Designing a minibinder against Immunity protein 51

The target is Immunity protein 51 from Flammeovirga, possibly a single domain of it: MENTYPFKVDFENLTFVAEIESSNLFSNYFPLFAKYQYEGNGYAWEGLIVQIIEKKNQELLNYISFDPEAGCFYAKCSNAEILNEVLQIIVPAFSNLEVLEDYIQNADRERIDD

The starting design is a minibinder of 86 residues: QQIAEFDFENLSKEEQERFKEIFSAMYETFKELIHNFPDMSKEEVEEYVEELEELFEEFLEEFGDEENAYEFVSAFREALEELLSQ

Structure prediction before any mutation:
Amino acid sequence: MENTYPFKVDFENLTFVAEIESSNLFSNYFPLFAKYQYEGNGYAWEGLIVQIIEKKNQELLNYISFDPEAGCFYAKCSNAEILNEVLQIIVPAFSNLEVLEDYIQNADRERIDD
Amino acid sequence: QQIAEFDFENLSKEEQERFKEIFSAMYETFKELIHNFPDMSKEEVEEYVEELEELFEEFLEEFGDEENAYEFVSAFREALEELLSQ
């Protein structure tokens, strides 16, 4: 898995980031979030990503630190193995709108603070 | 269903600025509608819907020749229909 779109990944700092306020990234995802009455900001991305990881491998959440802003999703992993496992979960979810929509549709709205 | 990628980067600089203006207007109007919908009168909702439809038409007038332009607008229309069915 060499393509990490939409995430920018830094294996030296162990981070994965989505700069949402860019018109290309935001405009590509906002209509889907808006369909389910989310603003599609960094807090919405955090809340959704936490629940996706929880469903696939909840233990990974113990090794991830989230620090989003309204315009940017940001997370840092404890080590490269955790980062690789997380990317194998979230990149497929965000690179296919059918997959992403299923996660959004089934997400617990009260746990998303956007 | 793949991400419908409107090819923003292949637009001229002037077209990129027009895209940003139109998209920003659509986004802000839609966000206000999402936040305020439960408390809006029918007439207020109709005003926001008319503004969005005008923005969709403006977008297609400017970018309708571009690949995926109609799919991009269709995604917004689908989101709008979903909100109004609440």
């Amino acid at each position: 898995m060499e393509n990490t779109y939409p995430f920018k990944v830094d294996f030296e700092n162990l981070t994965f980031v989505a700069e949402i306020e860019s018109s290309n990234l935001f405009s590509n995802y906002f209509p889907l979030f808006a369909k389910y009455q989310y603003e599609g900001n960094g807090y919405a991305w955090e809340g959704l990503i936490v629940q996706i990881i929880e469903k696939k491998n909840q233990e990974l959440l113990n090794y991830i630190s989230f620090d989003p802003e309204a315009g940017c999703f940001y997370a840092k992993c404890s080590n490269a193995e955790i980062l690789n496992e997380v990317l194998q979960i979230i990149v497929p979810a965000f690179s296919n709108l059918e997959v992403l929509e299923d996660y959004i549709q089934n997400a617990d709205r009260e746990r998303i603070d956007d | 269903q793949q991400i419908a990628e409107f090819d923003f980067e292949n637009l001229s600089k002037e077209e990129q600025e027009r895209f940003k203006e139109i998209f920003s207007a659509m986004y802000e109007t839609f966000k206000e509608l999402i936040h305020n919908f439960p408390d809006m009168s029918k007439e207020e909702v109709e005003e926001y819907v008319e503004e969005l439809e005008e923005l969709f038409e403006e977008f297609l007038e400017e970018f309708g020749d571009e690949e995926n332009a109609y799919e991009f607008v269709s995604a917004f229309r689908e989101a709008l229909e979903e909100l109004l069915s609440q």

The site is a mostly helical stretch of the target. Its Phe26, Phe30, Pro31 and Ala34 offer a nonpolar surface, accompanied by polar Asn24, Ser27, Asn28 and Gln37 and charged Lys35 and Glu39. The binder meets it with helix 1, helix 3 and an N-terminal loop. All structures and binding effects described here come from computation, and none has been measured. Each step makes one or more swaps in the current lead, the best design up to that point.

Step 1. Binder Phe30 to Arg, His35 to Phe and Leu83 to Ile are together expected to hurt badly. In the starting design, binder Phe30 rests against target Phe30 and Ala34, His35 hydrogen-bonds to target Glu39, and Leu83 meets target Gln37. The variant cannot be placed reliably on the target. Putting a charge on a nonpolar patch and removing a hydrogen-bonding group are both plausible causes. The starting design remains the current lead.

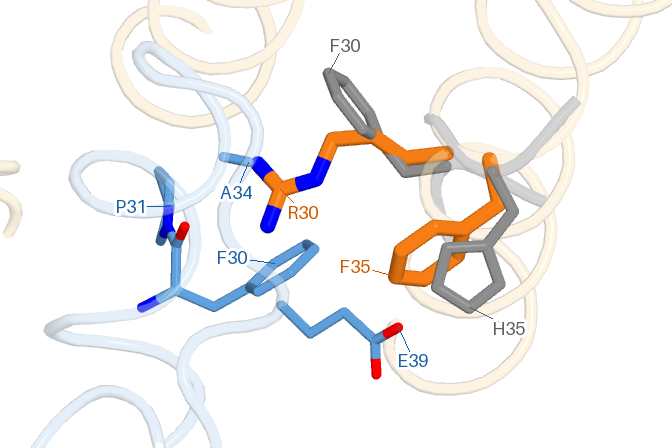
Binder Phe30 to Arg and His35 to Phe are overlaid on the earlier pose, with old side chains gray, new ones orange, and target Phe30, Pro31, Ala34 and Glu39 blue. Here and below, any dashes link polar atoms that lie close in one sampled model; the description keeps to bonds found in a majority of the models.

Step 2. The binder takes Ala4 to Gly, Phe6 to Trp, Glu82 to Asp and Leu83 to Trp, a set expected to hurt. Loop residues Ala4 and Phe6 only graze the target around Asn28, while Glu82 and Leu83 in helix 3 lie against target Lys35 and Gln37. No dependable arrangement emerges for the variant, which is dropped. Glycine may loosen the loop, and aspartate suits a helix less well than glutamate.

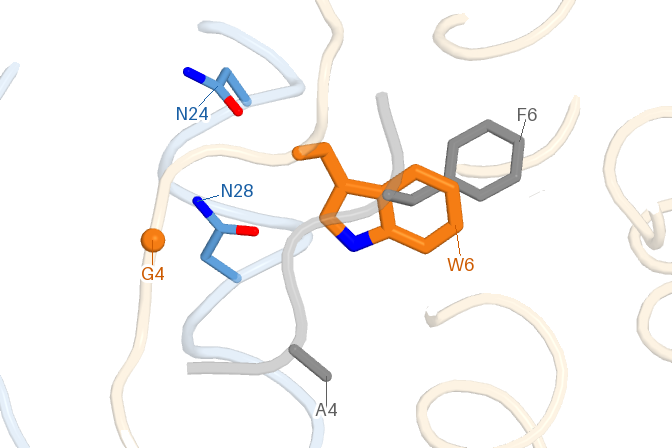
Binder Phe6 to Trp and Ala4 to Gly appear beside target Asn24 and Asn28.

Step 3. Ser24 to Ala, Met26 to Ile, Val45 to Ile and Glu82 to Val in the binder are expected to help. The first three, in helices 1 and 2, have no lasting contact with the target before or after. Val82 leans on target Lys35 as the glutamate does, and binder Ala79 gains contact with target Pro31. The benefit may lie partly within the binder, since alanine favors helices, but no swap is tested alone. All four are carried forward.

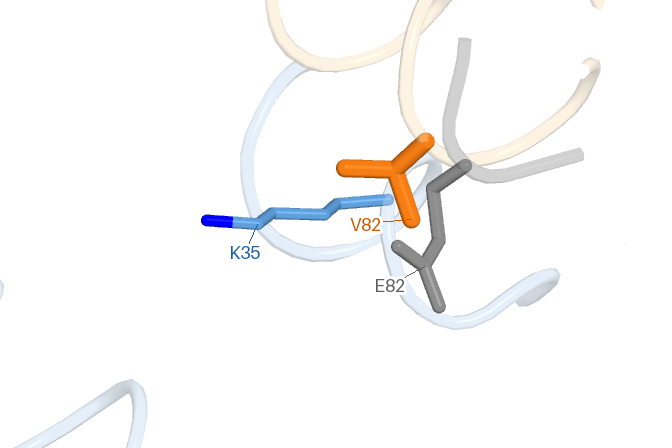
Binder Glu82 to Val is shown with target Lys35.

Step 4. Binder Gln2 to Leu is expected to make little difference. The glutamine brushes target Leu97, and the leucine brushes target Ser95. This loop position seems too loosely engaged for a more hydrophobic side chain to matter, and Gln2 stays.

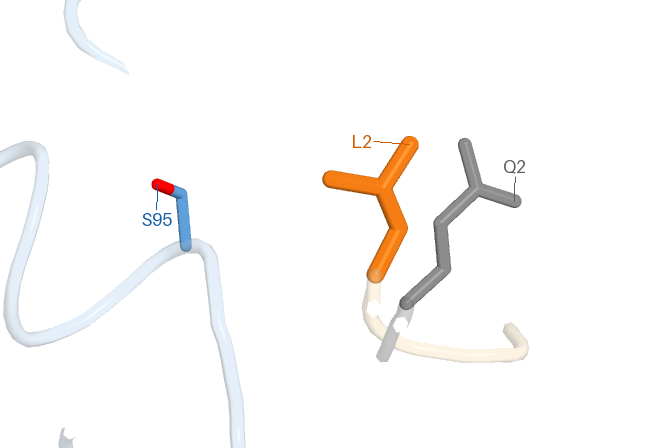
Binder Gln2 to Leu is shown with target Ser95.

Step 5. Combining binder Phe8 to Asp, Ala75 to Gln, Ala79 to Asp and Leu83 to Phe is expected to hurt greatly. In the current lead, Phe8 covers target Asn24, both alanines sit against target Pro31, Ala79 also meets target Lys35, and Leu83 touches target Gln37. The variant has no trustworthy modelled complex and is set aside. One likely cost is that aspartate must shed bound water to occupy a close-packed position.

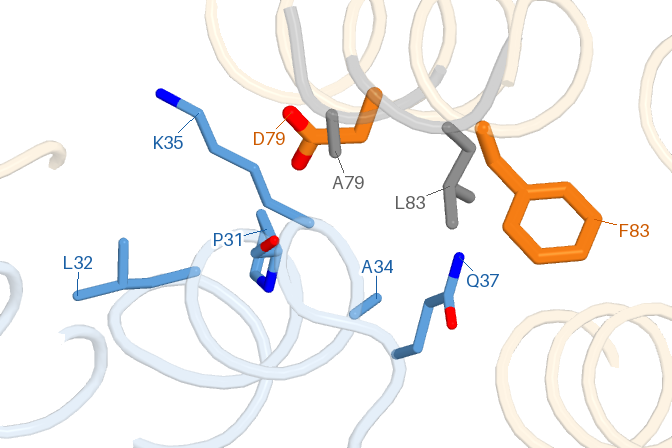
Binder Ala79 to Asp and Leu83 to Phe appear with target Pro31, Leu32, Ala34, Lys35 and Gln37.

Step 6. Binder Gln1 to Asn and Ala75 to Trp are expected to hurt. Asn1 settles against target Glu98, whereas Gln1 only skims target residues 95 to 97. Trp75 keeps the alanine's contact with target Pro31 and reaches target Leu32 and Leu97 too. The added contacts do not explain the decline, though the large ring may be awkward to accommodate. The current lead stands.

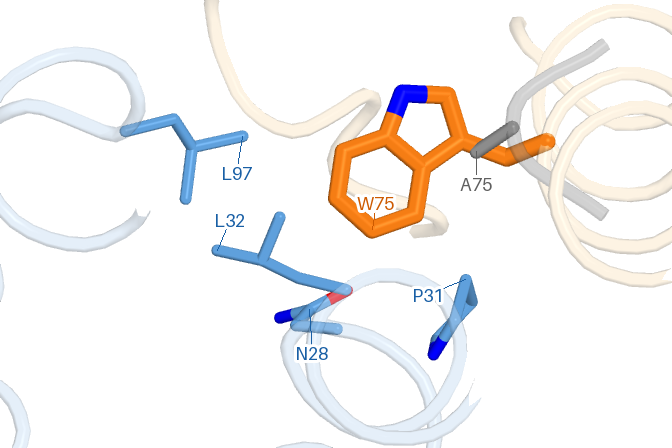
Binder Ala75 to Trp is drawn among target Asn28, Pro31, Leu32 and Leu97.

Step 7. A single binder swap, Phe23 to Tyr, is expected to hurt. The phenylalanine, in helix 1, lies against target Phe26 and Ser27, and with tyrosine the binder's placement becomes uncertain. The only difference is a hydroxyl group, which suggests that this spot lacks either the room or a hydrogen-bond partner for it. Phe23 is retained.

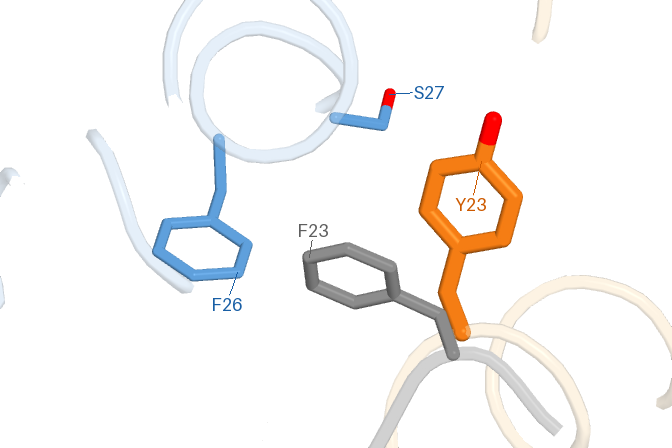
Binder Phe23 to Tyr appears beside target Phe26 and Ser27.

Step 8. Pairing binder Ala75 to Trp with Phe76 to Leu is expected to hurt severely. Both original residues touch target Pro31, and Phe76 also meets target Phe30. The variant finds no convincing position and is discarded. Trp75 also features in the milder setback of step 6, so losing the ring at 76 may add to the damage, although the two variants differ at position 1 as well.

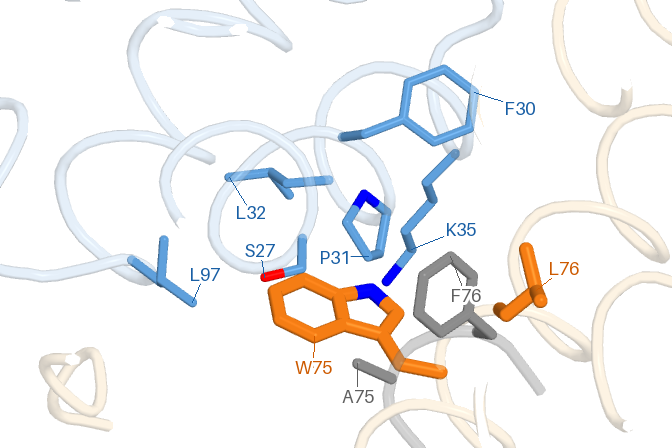
Binder Ala75 to Trp and Phe76 to Leu appear with target Ser27, Phe30, Pro31, Leu32, Lys35 and Leu97.

Step 9. Binder Phe19 to Leu is expected to help a great deal. The phenylalanine, in helix 1, hardly reaches target Ser27, while the leucine fits against target Ser23. Binder Phe23 now meets that same Ser23, and the backbone of binder Ala4 gains a hydrogen bond to target Asn28. The smaller side chain may let both helix and loop seat more closely. This swap earns the credit alone and joins the current lead.

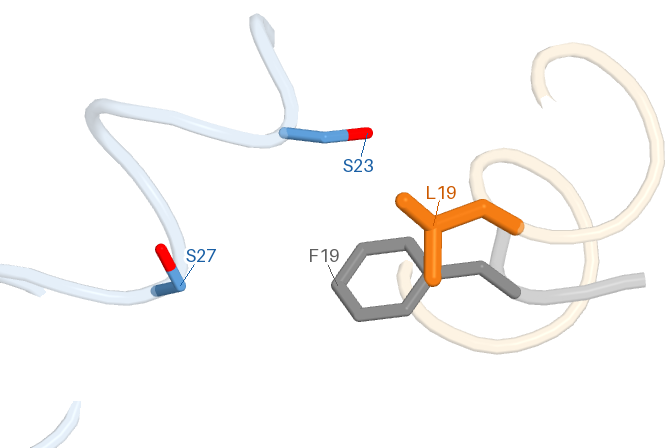
Binder Phe19 to Leu is shown with target Ser23 and Ser27.

Step 10. Together, binder Ala4 to Ile, His35 to Arg and Phe72 to Tyr are expected to help. Ile4 preserves the backbone hydrogen bond to target Asn28, and Tyr72 keeps a ring against target Ser27. Arg35 replaces the histidine's hydrogen bond to target Glu39 with a salt bridge. A reliably positive side chain suits that acidic loop residue and may explain the gain, but the other swaps could contribute. All three are kept.

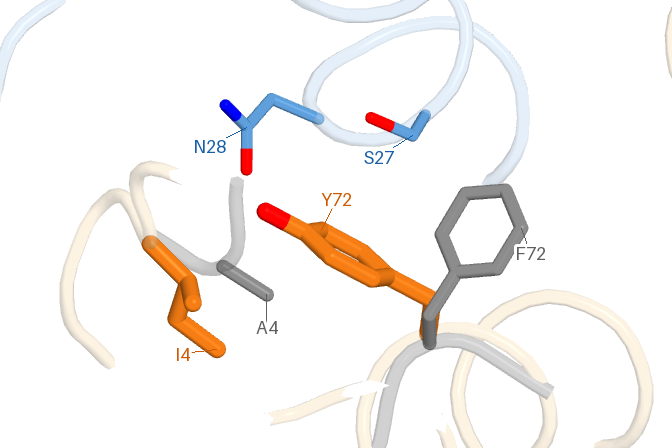
Binder Phe72 to Tyr and Ala4 to Ile appear beside target Ser27 and Asn28.

Step 11. The binder swaps are Phe6 to Val, Tyr27 to His, Phe30 to Ile and Arg35 to Met, and they are expected to hurt badly. The binder shifts on the target. His27 touches target Glu21 and Phe26 but lacks the tyrosine's contact with target Phe30 and its hydrogen bond to the backbone of target Glu39. Ile30 trades target Ala34 for Phe26, Met35 loses the salt bridge, and position 6 remains marginal. Binder Leu19 and Phe23 also lose contacts. New loop contacts with target Tyr5, Asn24 and Leu32 apparently cannot offset the disruption of helix 1, and nothing is adopted.

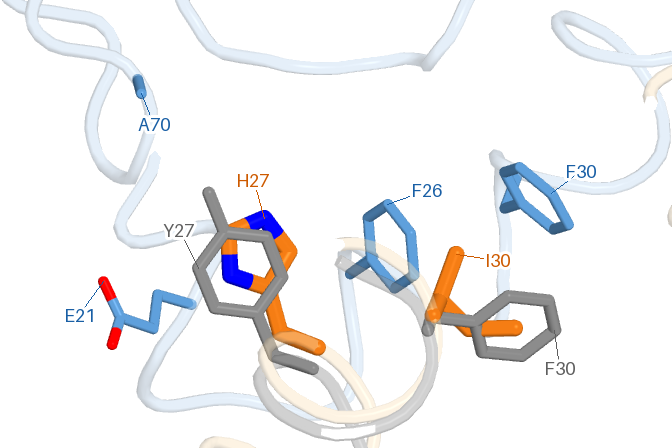
Binder Tyr27 to His and Phe30 to Ile appear with target Glu21, Phe26, Phe30 and Ala70, the old binder overlaid on the new pose.

Step 12. Binder Gln1 to Asn with Ala75 to Asn is expected to help. Position 1 moves from target Leu97 to Glu98, Asn75 stays against target Pro31, and binder Ala79 loses a contact with target Ala34. These changes offer no clear reason for the gain. Comparison with step 6 suggests that position 75 accepts asparagine more readily than tryptophan, though the surrounding design has changed since then. Both swaps enter the current lead.

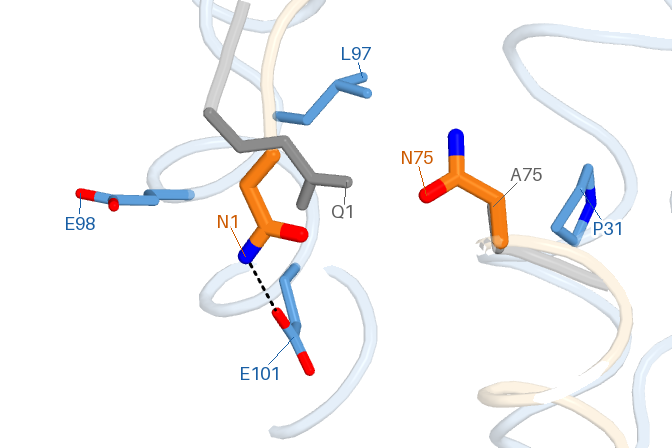
Binder Gln1 to Asn and Ala75 to Asn appear with target Pro31, Leu97, Glu98 and Glu101.

Step 13. Ile3 to Leu, Lys20 to Asn, Phe30 to Trp and Val82 to Trp in the binder are expected to hurt greatly. Each keeps its position's contacts, while Leu3 adds target Ser95, Asn20 hydrogen-bonds to target Ser23, and Trp82 adds target Tyr36. The one loss is the close packing of binder Arg35 against target Glu39. The tryptophans may crowd the interface, but the contacts leave so large a decline unexplained. The variant is dropped.

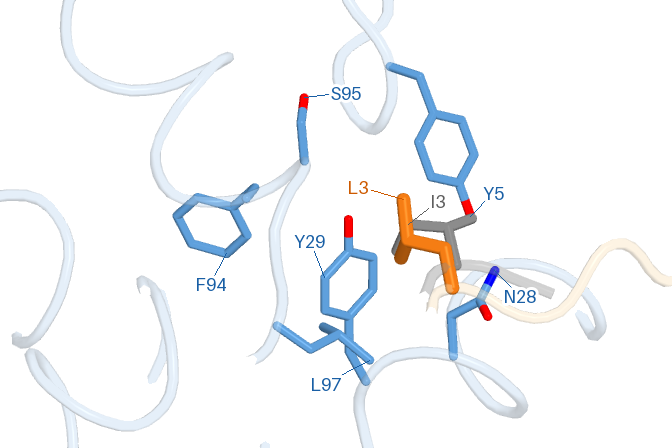
Binder Ile3 to Leu is drawn among target Tyr5, Asn28, Tyr29, Phe94, Ser95 and Leu97.

Step 14. The binder receives Lys20 to Thr, Phe76 to Ala, Val82 to Trp and Leu83 to Gln, which are expected to hurt severely. In the current lead, Lys20 grazes target Ser23, Phe76 spans target Phe26, Phe30 and Pro31, and Val82 and Leu83 meet target Lys35 and Gln37. The variant cannot be positioned with confidence and is not kept. Alanine probably leaves a hollow over the nonpolar patch, though the other swaps may share the blame.

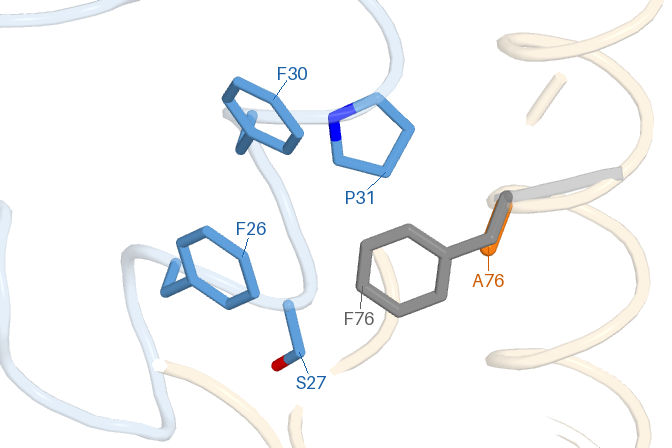
Binder Phe76 to Ala is overlaid on the earlier pose, beside target Phe26, Ser27, Phe30 and Pro31.

Step 15. Binder Phe23 to Ser and Glu78 to Asp are expected to hurt. The serine retains target Phe26 but gives up target Ser23 and Ser27. Asp78 loses the salt bridge to target Lys35, presumably because it is one carbon shorter. Elsewhere, binder Tyr27 and Ile34 lose their links to target Glu39, and binder Ile3 exchanges target Tyr29 for Ser95. Neither swap is carried forward.

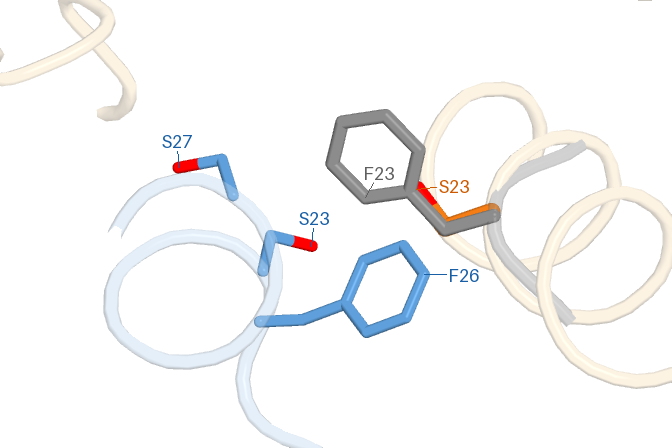
Binder Phe23 to Ser is shown with target Ser23, Phe26 and Ser27.

Step 16. In binder helix 1, Phe23 to Met, Phe30 to Ile, Lys31 to Gly and Arg35 to Leu are expected to hurt badly. Met23 loses target Ser27, and Ile30 loses target Ala34. Target Glu39 is nearly abandoned: Leu35 only brushes it, and Gly31, Tyr27 and Ile34 let go. Binder Ile3 also loses target Tyr29. New hydrogen bonds from the binder's Phe6 backbone to target Asn24 and from its Gln86 to target Gln37 seem insufficient compensation. The current lead is unchanged.

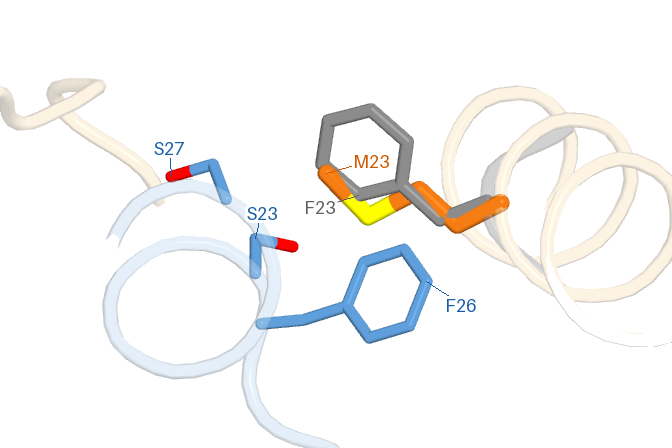
Binder Phe23 to Met is shown with target Ser23, Phe26 and Ser27.

Step 17. Binder Ile3 to Asp, Arg35 to Tyr, Phe37 to Leu and Leu83 to Arg are expected to hurt greatly. In the current lead, Ile3 nestles among target Tyr5, Asn28, Tyr29 and Leu97, and Arg35 pairs with target Glu39. Leu83 meets target Gln37, which Phe37 only skims. No reliable complex is predicted, and the swaps are rejected. Aspartate probably suits the largely nonpolar surroundings of position 3 poorly, and tyrosine cannot supply the arginine's charge.

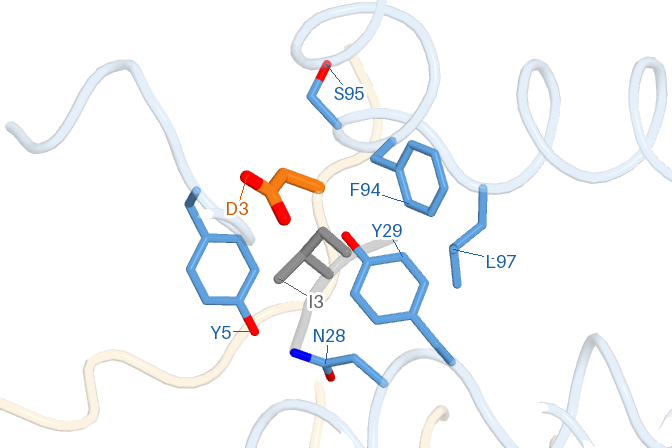
Binder Ile3 to Asp is drawn among target Tyr5, Asn28, Tyr29, Phe94, Ser95 and Leu97.

The best design overall comes from step 12 and is predicted to be far better than the start. It carries Gln1 to Asn, Ala4 to Ile, Phe19 to Leu, Ser24 to Ala, Met26 to Ile, His35 to Arg, Val45 to Ile, Phe72 to Tyr, Ala75 to Asn and Glu82 to Val.

Its sequence is: NQIIEFDFENLSKEEQERLKEIFAAIYETFKELIRNFPDMSKEEIEEYVEELEELFEEFLEEFGDEENAYEYVSNFREALEVLLSQ

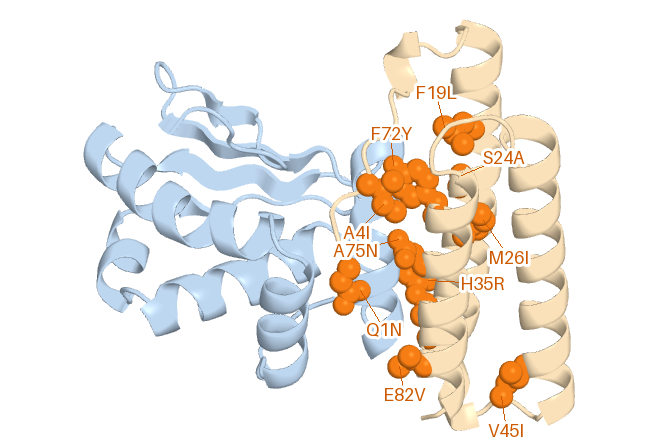
The whole final complex shows the target in pale blue and the binder in pale orange, with side chains that differ from the start as orange spheres.

The predictions favor an aromatic center, with binder Phe23, Tyr27, Phe30 and Phe76, supported by Ile34, covering target Phe26, Phe30, Pro31 and Ala34. Beside it, they favor leucine over phenylalanine at binder position 19, against target Ser23. In the binder's loop, Ile3 supplies a hydrophobic side chain near target Tyr29 and Leu97, and the backbone at position 4 bonds to target Asn28.

Around that center, the favored design uses long charged side chains, Arg35 for target Glu39 and Glu78 for target Lys35. Its helix 3 sets Tyr72 against target Ser27, compact Asn75 and Ala79 against target Pro31, and aliphatic Val82 and Leu83 against target Lys35 and Gln37.

The predictions argue directly against tyrosine at binder position 23. Less directly, because those swaps come in groups, they discourage shrinking the central rings, placing charges at 3, 8, 30 or 79, removing the salt bridges, and putting tryptophan at 30, 75 or 82. They appear to favor side chains sized to their place, since extra contacts alone do not ensure better predicted binding.